Antibody substitutions against an archaeal ArnR1-like winged helix-turn-helix protein

The target is an ArnR1-like winged helix-turn-helix domain-containing protein from Archaea, and the sequence used here may be one domain of it. The binder is an antibody Fv.

Target sequence: MMAMGSKRDRVEIMAEILGLCSKPRTKTRVMYGTNLSWKMLKHYLSYMQEHGLLELENNSTKYVTTKRGQDFVEKWSELKALF

Starting design: VH: EVQLVESGGGLVQPGGSLRLSCAASGFTFSDSFMNWVRQAPGKGLEWVGEILDKDHGGTTHYAESVKGRFTISRDDSKNSLYLQMNSLKTEDTAVYYCARAETDDGGGRFRPYGFDPWGQGTTVTVSS VL: DIVMTQTPLSLSVTPGQPASISCKSSQSLVASNGNILLNWVLQKPGQSPQRLIYEASNRASGVPDRFSGSGSGTDFTLKISRVEAEDVGVYYCMQLLDDPTFGQGTKLEIK

The predicted pose of the binder on its target:
């Protein structure tokens, strides 16, 4: 239940969520696409919204990746490619 | 043994309202995500909406075609799922099924197992 | 919406012969972690739908091993190695990546 994985594990989970939410997704669909428990997903959604990586669409239960979130994924992919 | 039984269908005029019920047995209803799916006469399947369990906030989500007109609710003490349908249109004519989204009891993770079981359906006819 | 397109829409098969049904999605159904968000559902005549295959290739409990699913990305296939009379019905693919949508259905009949 505790997110005790490596820092790389946490960043990869965020990238998965941001990839899924490149089109608007409900939390149910994010849970299906990442296999995250609600407890873990709630933590990531809160954190990623707070840091401007995700947002809810107006009057919607769907999450969408922001421009900043897209930039995050691109930079992470570029970083991984160096190794 | 695991069963879902829908009821409450009938004939209603456009603009009218109808409330469907789904009685659950043979599983722990309070721990289940529940869905409504409909099938217009001679047509395929169309997802209507979902309601999550209490631990997941009891959150509802709807297809665009019904948003604002239909409301999904649940009463865990009665093992019952409901669909309140308002402002009905002829396009809403269908057999309505309730279905359980199967959950992963072993680790608290949700996998795309799909819907199992499905109820037997209840027919709604919207006609003047 | 993710559009699901099935071919053929209708099949007539001699008992004991194989059948194959194609499902194509308008978007990849593969999440970045490799999860494949595609199910197959069967509706027998006069019955409610029942789950057949989840995650593209996994048979649901009680589904005979003559049913198999395959595919990834946007292209998926359901195969029945030897069709039996009890396999008659309409087969739907369904995606769970977004608000669920179904293919048009493929009606399987016995010749």
């Amino acid at each position: 239940m505790m997110a005790m994985g490596s820092k790389r594990d946490r960043v990869e989970i965020m990238a998965e969520i941001l990839g899924l939410c490149s089109k608007p997704r409900t939390k149910t669909r994010v849970m299906y696409g990442t296999n995250l428990s609600w407890k873990m997903l709630k933590h990531y959604l809160s954190y990623m919204q707070e840091h401007g990586l995700l947002e809810l669409e107006n009057n919607s239960t769907k999450y969408v990746t922001t421009k900043r979130g897209q930039d995050f994924v691109e930079k992470w992919s570029e970083l991984k490619a160096l190794f | 043994e695991v069963q879902l039984v829908e009821s409450g269908g009938g004939l209603v005029q456009p603009g009218g309202s109808l409330r469907l019920s789904c009685a659950a047995s043979g599983f722990t209803f309070s721990d289940s995500f529940m869905n409504w799916v409909r099938q217009a006469p001679g047509k395929g399947l169309e997802w209507v909406g979902e309601i999550l369990d209490k631990d997941h906030g009891g959150t509802t989500h709807y297809a665009e075609s019904v948003k604002g007109r239909f409301t999904i609710s649940r009463d865990d003490s009665k093992n019952s799922l409901y669909l309140q349908m308002n402002s009905l249109k002829t396009e809403d004519t269908a057999v309505y099924y309730c279905a359980r989204a199967e959950t992963d009891d072993g680790g608290g993770r949700f996998r795309p197992y799909g819907f199992d079981p499905w109820g037997q359906g209840t027919t709604v006819t919207v006609s003047s | 919406d993710i559009v699901m397109t099935q071919t053929p829409l209708s099949l007539s098969v001699t008992p004991g012969q194989p059948a194959s049904i194609s499902c194509k999605s308008s978007q990849s159904l593969v999440a970045s972690n490799g999860n494949i968000l595609l199910n197959w559902v069967l509706q027998k005549p006069g019955q409610s739908p029942q789950r057949l295959i989840y995650e593209a290739s996994n048979r649901a409990s009680g589904v005979p091993d003559r049913f198999s699913g395959s595919g990834s990305g946007t292209d998926f296939t359901l195969k029945i190695s030897r069709v039996e009379a009890e396999d008659v019905g309409v087969y739907y693919c369904m995606q769970l990546l977004d608000d669920p949508t179904f293919g048009q259905g493929t009606k399987l009949e016995i010749k």

The site centres on the target's stretch from R25 to W38, which runs through both helix and loop. It offers positive charges at R25 and R29, hydrophobic side chains at M31, Y32 and W38, and a short loop from N35 to S37. Numbering is sequential along each chain and follows no antibody scheme.

Structures and outcomes alike are computed: a model's rating of the interface, not an experiment, settles each comparison. Each mutant is made from and compared with the template, meaning the best design up to that point.

The first mutant is heavy-chain D55F in CDR-H2, where the aspartate has a backbone hydrogen bond to target W38. It is predicted to bind worse, and the starting design remains the template. The model cannot place the mutant with confidence, so there are no new contacts to explain the loss.

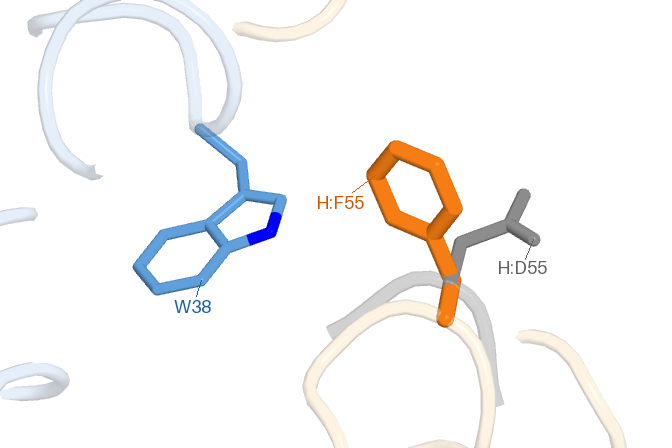
Heavy-chain D55F beside target W38, with the old side chain in gray, the new one in orange and the target in blue. Here and below, any dashes link polar atoms that lie close in one sampled model; the description keeps to bonds found in a majority of the models.

Heavy-chain P112V replaces a CDR-H3 proline that rests against target Y32. The mutant comes out ahead in the prediction and becomes the template. Valine still meets Y32, but the pose shifts. Heavy-chain F33 moves from target T28 to Y32, heavy-chain L52 reaches T28, and heavy-chain F110 pairs its backbone with that of target N35. Hydrogen bonds from heavy-chain E50 and H56 to target T28 and K27, respectively, are lost. Removing the proline ring may let the loop settle more favorably.

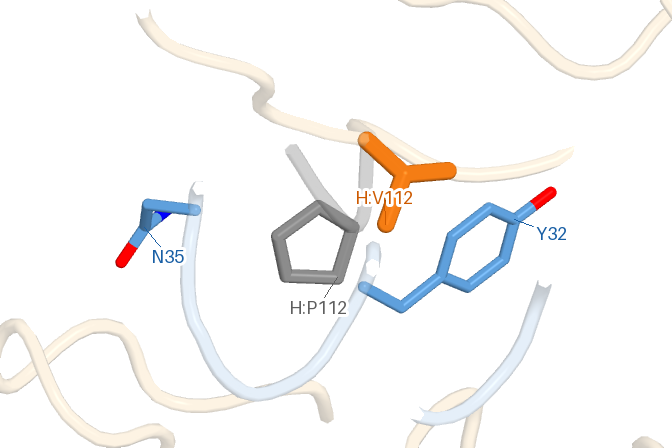
Heavy-chain P112V with target Y32 and N35.

Also in CDR-H3, heavy-chain D105E lengthens an aspartate that only grazes target S37. This mutant is expected to be a much stronger binder, and the substitution is carried forward. The glutamate lies against S37 and hydrogen-bonds to the backbone of target W38. Heavy-chain G108 gains a main-chain hydrogen bond with S37, and light-chain S32 bonds to target E16. Since the charge is unchanged, the likely benefit is the reach of the extra methylene.

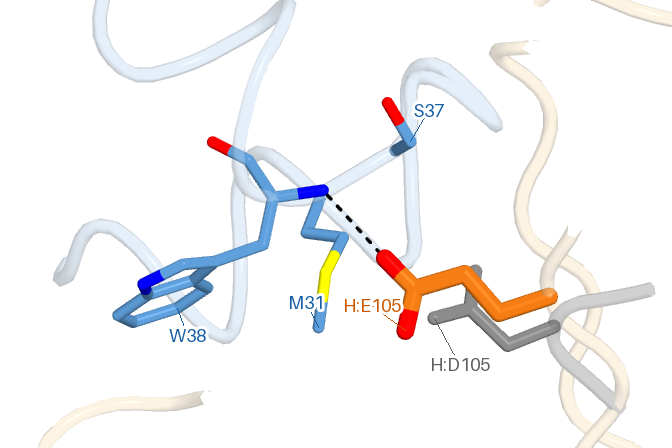
Heavy-chain D105E with target M31, S37 and W38.

Light-chain L97F changes a CDR-L3 leucine whose backbone hydrogen-bonds to target R25. Predicted binding is about the same, so the template keeps leucine. Phenylalanine leans on target L20 and gives up the bond to R25, which may be an even trade.

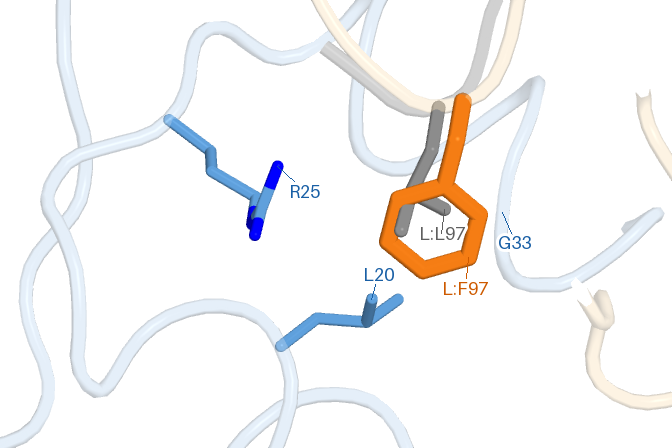
Light-chain L97F with target L20, R25 and G33.

Heavy-chain G108D adds a side chain to the CDR-H3 glycine that pairs with the backbone of target S37. The mutant is level with the template by the score and is not adopted. The backbone bond survives, and the aspartate touches target M40. There seems to be room here, though a carboxylate probably gains little from a methionine.

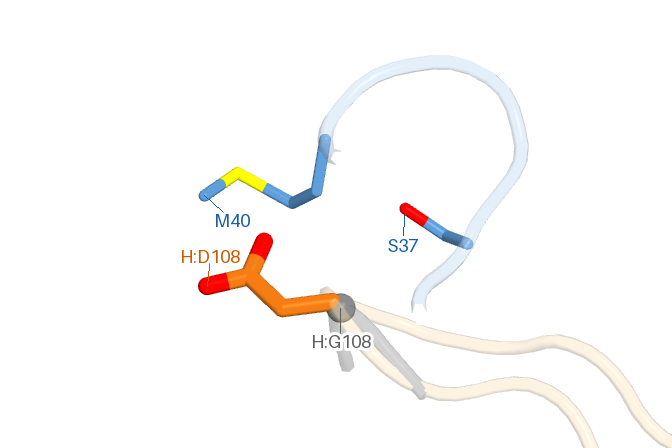
Heavy-chain G108D with target S37 and M40.

Heavy-chain D55L alters the CDR-H2 aspartate that, in the present template, only brushes target W38. Expected affinity hardly moves, and the template stands. Leucine is just as marginal to W38, while light-chain S32 picks up a backbone hydrogen bond to target N35. The charge at heavy-chain position 55 appears dispensable in this pose.

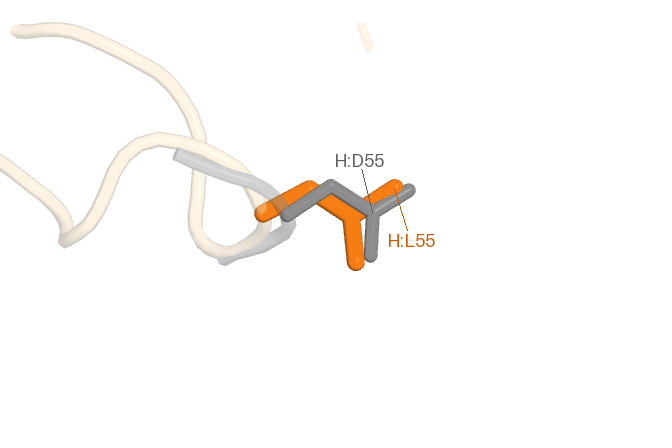
Heavy-chain D55L, with no target residue near enough to be drawn.

The next mutant combines heavy-chain E50S and R109F. E50, in CDR-H2, forms a salt bridge with target R29, while R109, in CDR-H3, skims target N35, L36 and S37. The pair is predicted to bind far worse and is dropped. Serine has no stable contact, and phenylalanine only skirts target R8, N35 and S37. Heavy-chain F33 and F110 lose their packing against target Y32 and N35, respectively, and light-chain S32 loses its bond to target E16. The missing salt bridge is a plausible cause, but this mutant cannot separate the two substitutions.

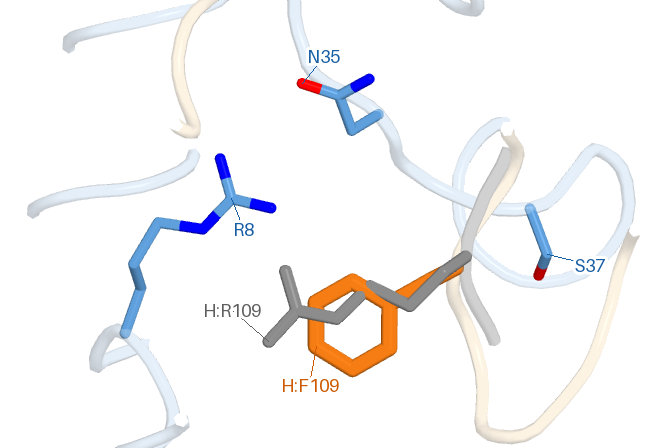
Heavy-chain R109F with target R8, N35 and S37.

Light-chain L97I puts an isomer in place of the leucine whose backbone bonds to target R25. The prediction is essentially unchanged, as is the template. Isoleucine keeps the same bond, which fits a contact made by the main chain.

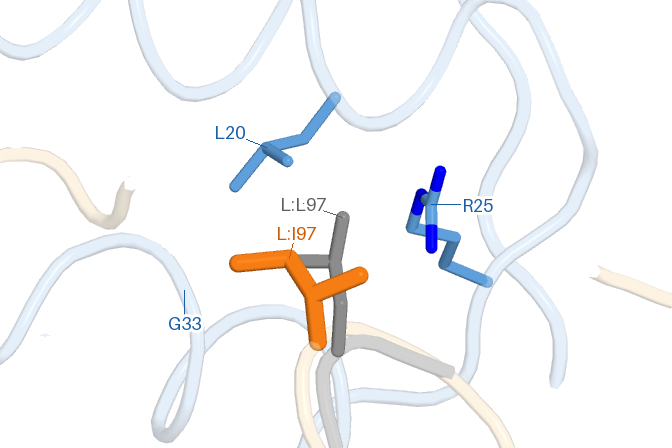
Light-chain L97I with target L20, R25 and G33.

Heavy-chain F110K replaces the CDR-H3 phenylalanine that lies against target M31, Y32 and N35 and hydrogen-bonds to N35 through its backbone. The substitution is expected to reduce affinity sharply and is not kept. No reliable pose emerges. A flexible, charged lysine is presumably a poor replacement for a ring that covers methionine and tyrosine.

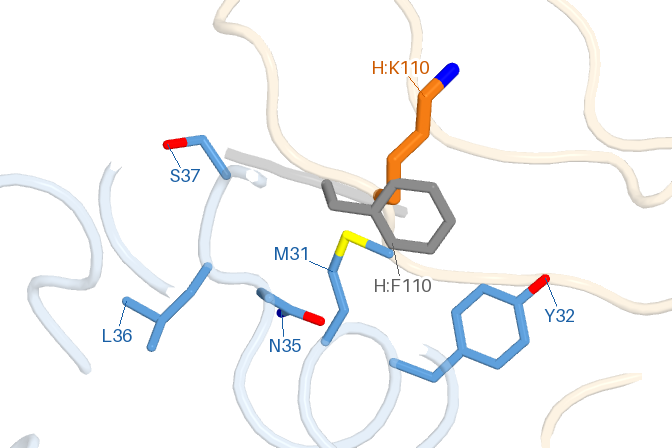
Heavy-chain F110K with target M31, Y32, N35, L36 and S37.

Light-chain N33E and L97F are made together. N33, in CDR-L1, touches target N35 and hydrogen-bonds to it through both backbone and side chain, while L97 has its backbone bond to target R25. The double mutant is superior by the score, and both substitutions enter the template. E33 retains the packing and the backbone bond but not the side-chain bond, and F97 meets target L20. Light-chain S32 and N35 gain hydrogen bonds to target N35, and light-chain L37 reaches target Y32, although heavy-chain F110 no longer packs against target N35. As L97F alone is neutral, a better seating of CDR-L1 around E33 is a reasonable inference, though the two could be cooperating.

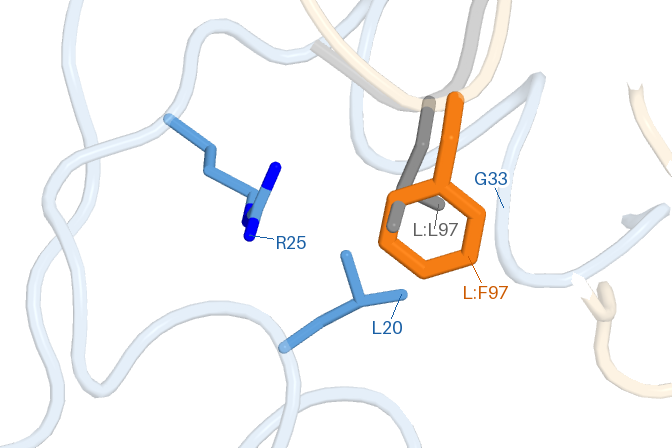
Light-chain L97F in the double mutant, with target L20, R25 and G33.

Heavy-chain E105D is paired with light-chain N35R. The glutamate contacts target S37 and the backbone of W38, and the CDR-L1 asparagine hydrogen-bonds to target N35. This mutant comes out behind in the prediction and is set aside. The arginine bonds to target N35 and the backbone of Y32, and other light-chain hydrogen bonds appear. The shorter aspartate, however, holds no steady contact, and bonds from heavy-chain G108 to target S37, heavy-chain F110 to target N35 and light-chain S32 to target G33 are lost. Given the earlier effect of D105E, lost reach probably contributes, while the arginine's own effect is unresolved.

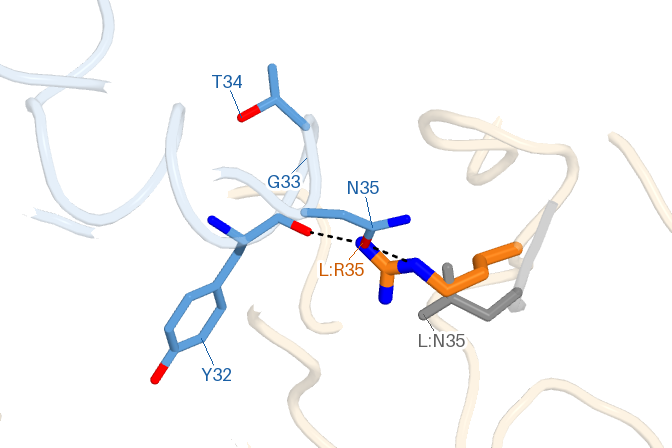
Light-chain N35R with target Y32, G33, T34 and N35.

Heavy-chain T59F enlarges a CDR-H2 threonine in slight contact with target T28 and W38. Mutant and template are predicted to bind about equally, so threonine stays. The ring does reach W38, but more packing there seems to add little, perhaps because the binder already covers part of that tryptophan.

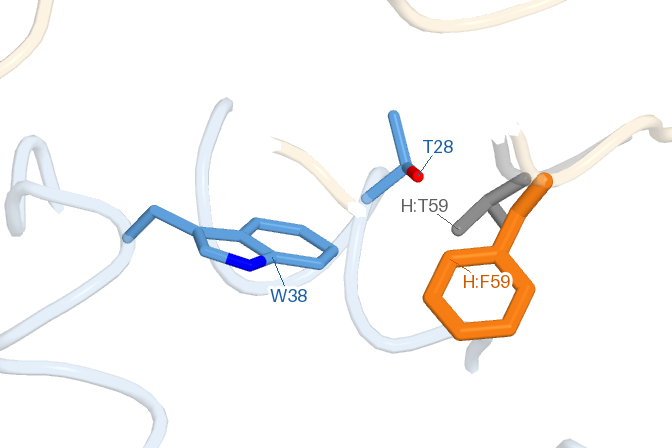
Heavy-chain T59F with target T28 and W38.

Another mutant joins heavy-chain E50D with light-chain S32R. E50 makes the salt bridge to target R29. S32, in CDR-L1, hydrogen-bonds to target E16, G33 and N35 and sits against T34. Together they leave expected affinity about where it is, and neither is retained. Aspartate preserves the bridge to R29. The arginine forms a salt bridge with target E16 and extends to I13, while heavy-chain H61 engages target T28 and light-chain Q27 bonds to target R25. The added contacts bring no net gain, and opposing effects of the two substitutions cannot be excluded.

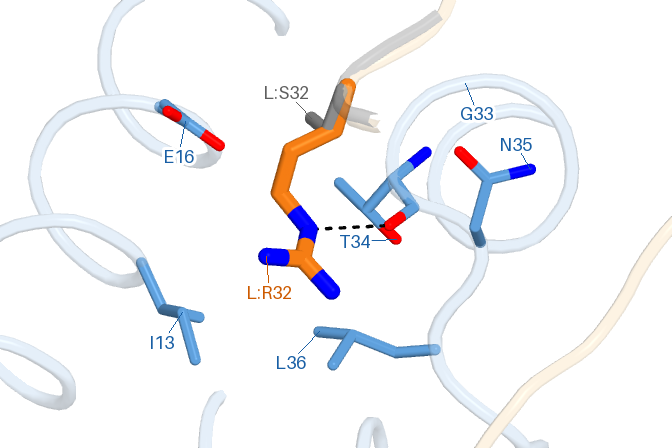
Light-chain S32R with target I13, E16, G33, T34, N35 and L36.

Heavy-chain R109T removes the CDR-H3 arginine that passes lightly over target N35, L36 and S37. The comparison is close to a tie, leaving the template as it is. Threonine is equally peripheral, suggesting that the arginine's length and charge contribute little.

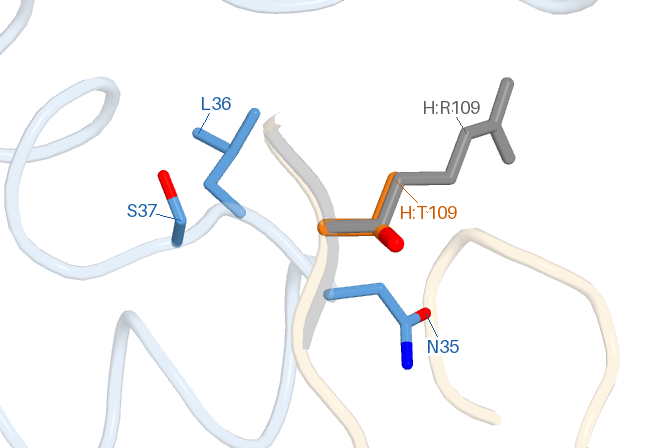
Heavy-chain R109T with target N35, L36 and S37.

Light-chain F97L restores the original leucine in place of the phenylalanine resting on target L20. No appreciable change in binding is predicted, and the template keeps F97. Leucine recovers the backbone bond to target R25, while light-chain L37 loses contact with target Y32. Since E33 is still present, this result points to light-chain N33E as the source of that pair's earlier gain.

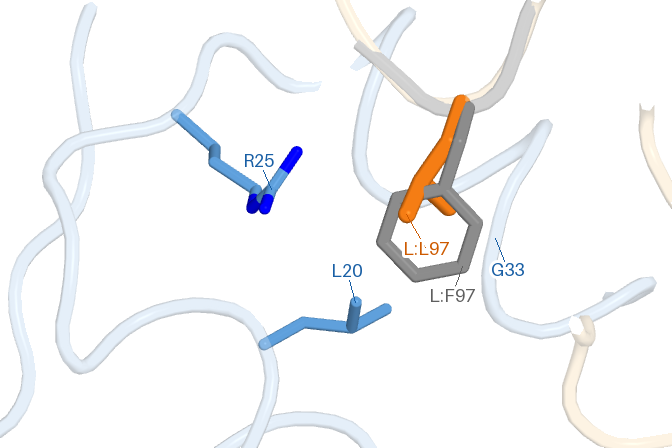
Light-chain F97L with target L20, R25 and G33.

Heavy-chain R109E reverses the charge of the arginine at the edge of target N35, L36 and S37. This mutant is comparable to the template by the score and does not replace it. Glutamate stays at the same margin, and light-chain E33 gains a salt bridge with target R8. Such tolerance at heavy-chain position 109 makes E50S the likelier cause of the loss with E50S and R109F, although phenylalanine is untested there alone.

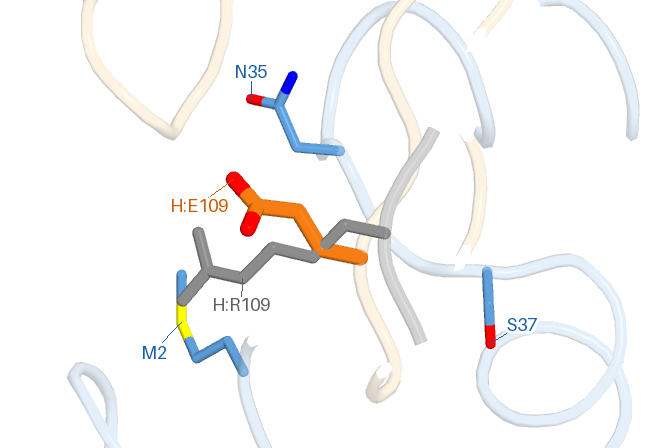
Heavy-chain R109E with target M2, N35 and S37.

Heavy-chain H56Y exchanges the CDR-H2 histidine that nestles against target M31 and W38. The mutant is expected to be a weaker binder, and histidine stays. Tyrosine touches the same residues, so the contacts do not explain the difference. The larger ring may simply fit less well.

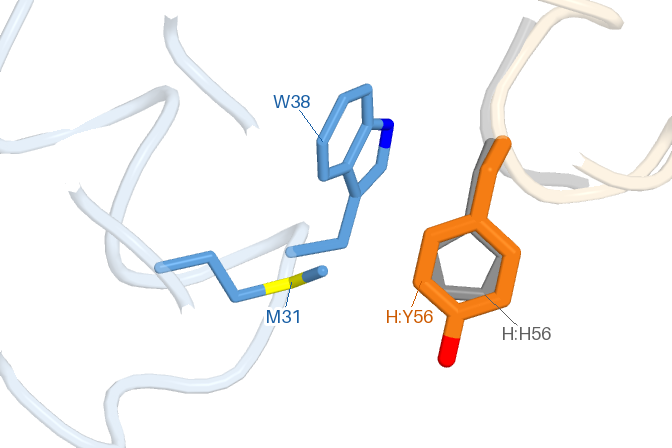
Heavy-chain H56Y with target M31 and W38.

Heavy-chain F110N puts a small amide in place of the phenylalanine that covers target M31 and Y32 and bonds through its backbone to N35. It is inferior by the score and is not carried forward. Asparagine touches target M31, N35 and L36 and bonds to the backbone of the latter two, but it leaves Y32. Heavy-chain F33 loses target M31, and heavy-chain E105 loses S37 and W38. Taken with the lysine result, this suggests that the ring both supplies hydrophobic contact and helps position CDR-H3.

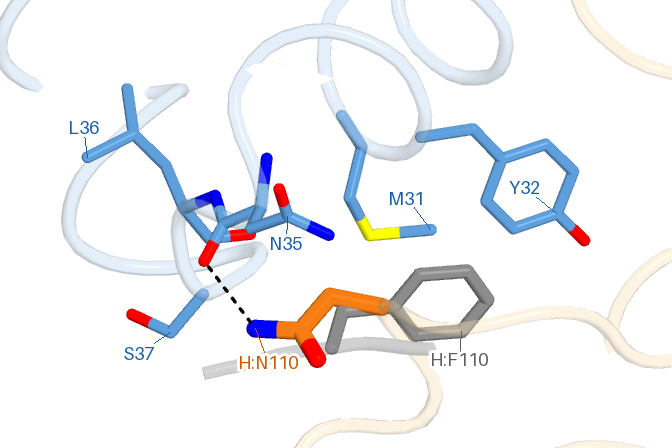
Heavy-chain F110N with target M31, Y32, N35, L36 and S37.

The best design overall carries heavy-chain D105E and P112V with light-chain N33E and L97F. It is predicted to bind far better than the starting design, and its interface is modelled with confidence.

Final design: VH: EVQLVESGGGLVQPGGSLRLSCAASGFTFSDSFMNWVRQAPGKGLEWVGEILDKDHGGTTHYAESVKGRFTISRDDSKNSLYLQMNSLKTEDTAVYYCARAETDEGGGRFRVYGFDPWGQGTTVTVSS VL: DIVMTQTPLSLSVTPGQPASISCKSSQSLVASEGNILLNWVLQKPGQSPQRLIYEASNRASGVPDRFSGSGSGTDFTLKISRVEAEDVGVYYCMQLFDDPTFGQGTKLEIK

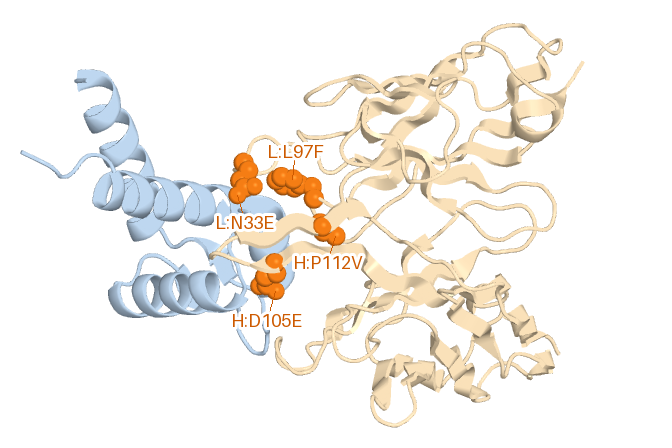
The whole final complex, with the target in pale blue, the binder in pale orange and the side chains that differ from the start as orange spheres.

The predictions favor a binder that covers target M31, Y32 and W38 with well-fitted aromatic and aliphatic side chains. On the heavy chain, that means phenylalanine at 110, valine over proline at 112 and histidine over tyrosine at 56, supported by F33 and L52. They also favor hydrogen bonds along the target backbone from G33 to W38. Heavy-chain position 105 needs the reach of glutamate, and the main chain of heavy-chain G108 and F110 pairs with target S37 and N35. CDR-L1 holds target G33 to N35, with glutamate preferred to asparagine at light-chain position 33.

Acidic side chains meet the target's basic patch in the final model. Heavy-chain E50 and light-chain D99 pair with target R29, and light-chain D98 pairs with target K23 and R25. Keeping an acid at heavy-chain position 50 looks prudent, though that evidence comes only from double mutants.

The predictions argue against lysine or asparagine at heavy-chain 110, a shorter acid at heavy-chain 105 and, at least in the starting pose, phenylalanine at heavy-chain 55. Heavy-chain positions 59, 108 and 109 and light-chain position 97 accept the single substitutions tried without a predicted gain, so an added contact at the rim is not in itself a reason to expect tighter binding.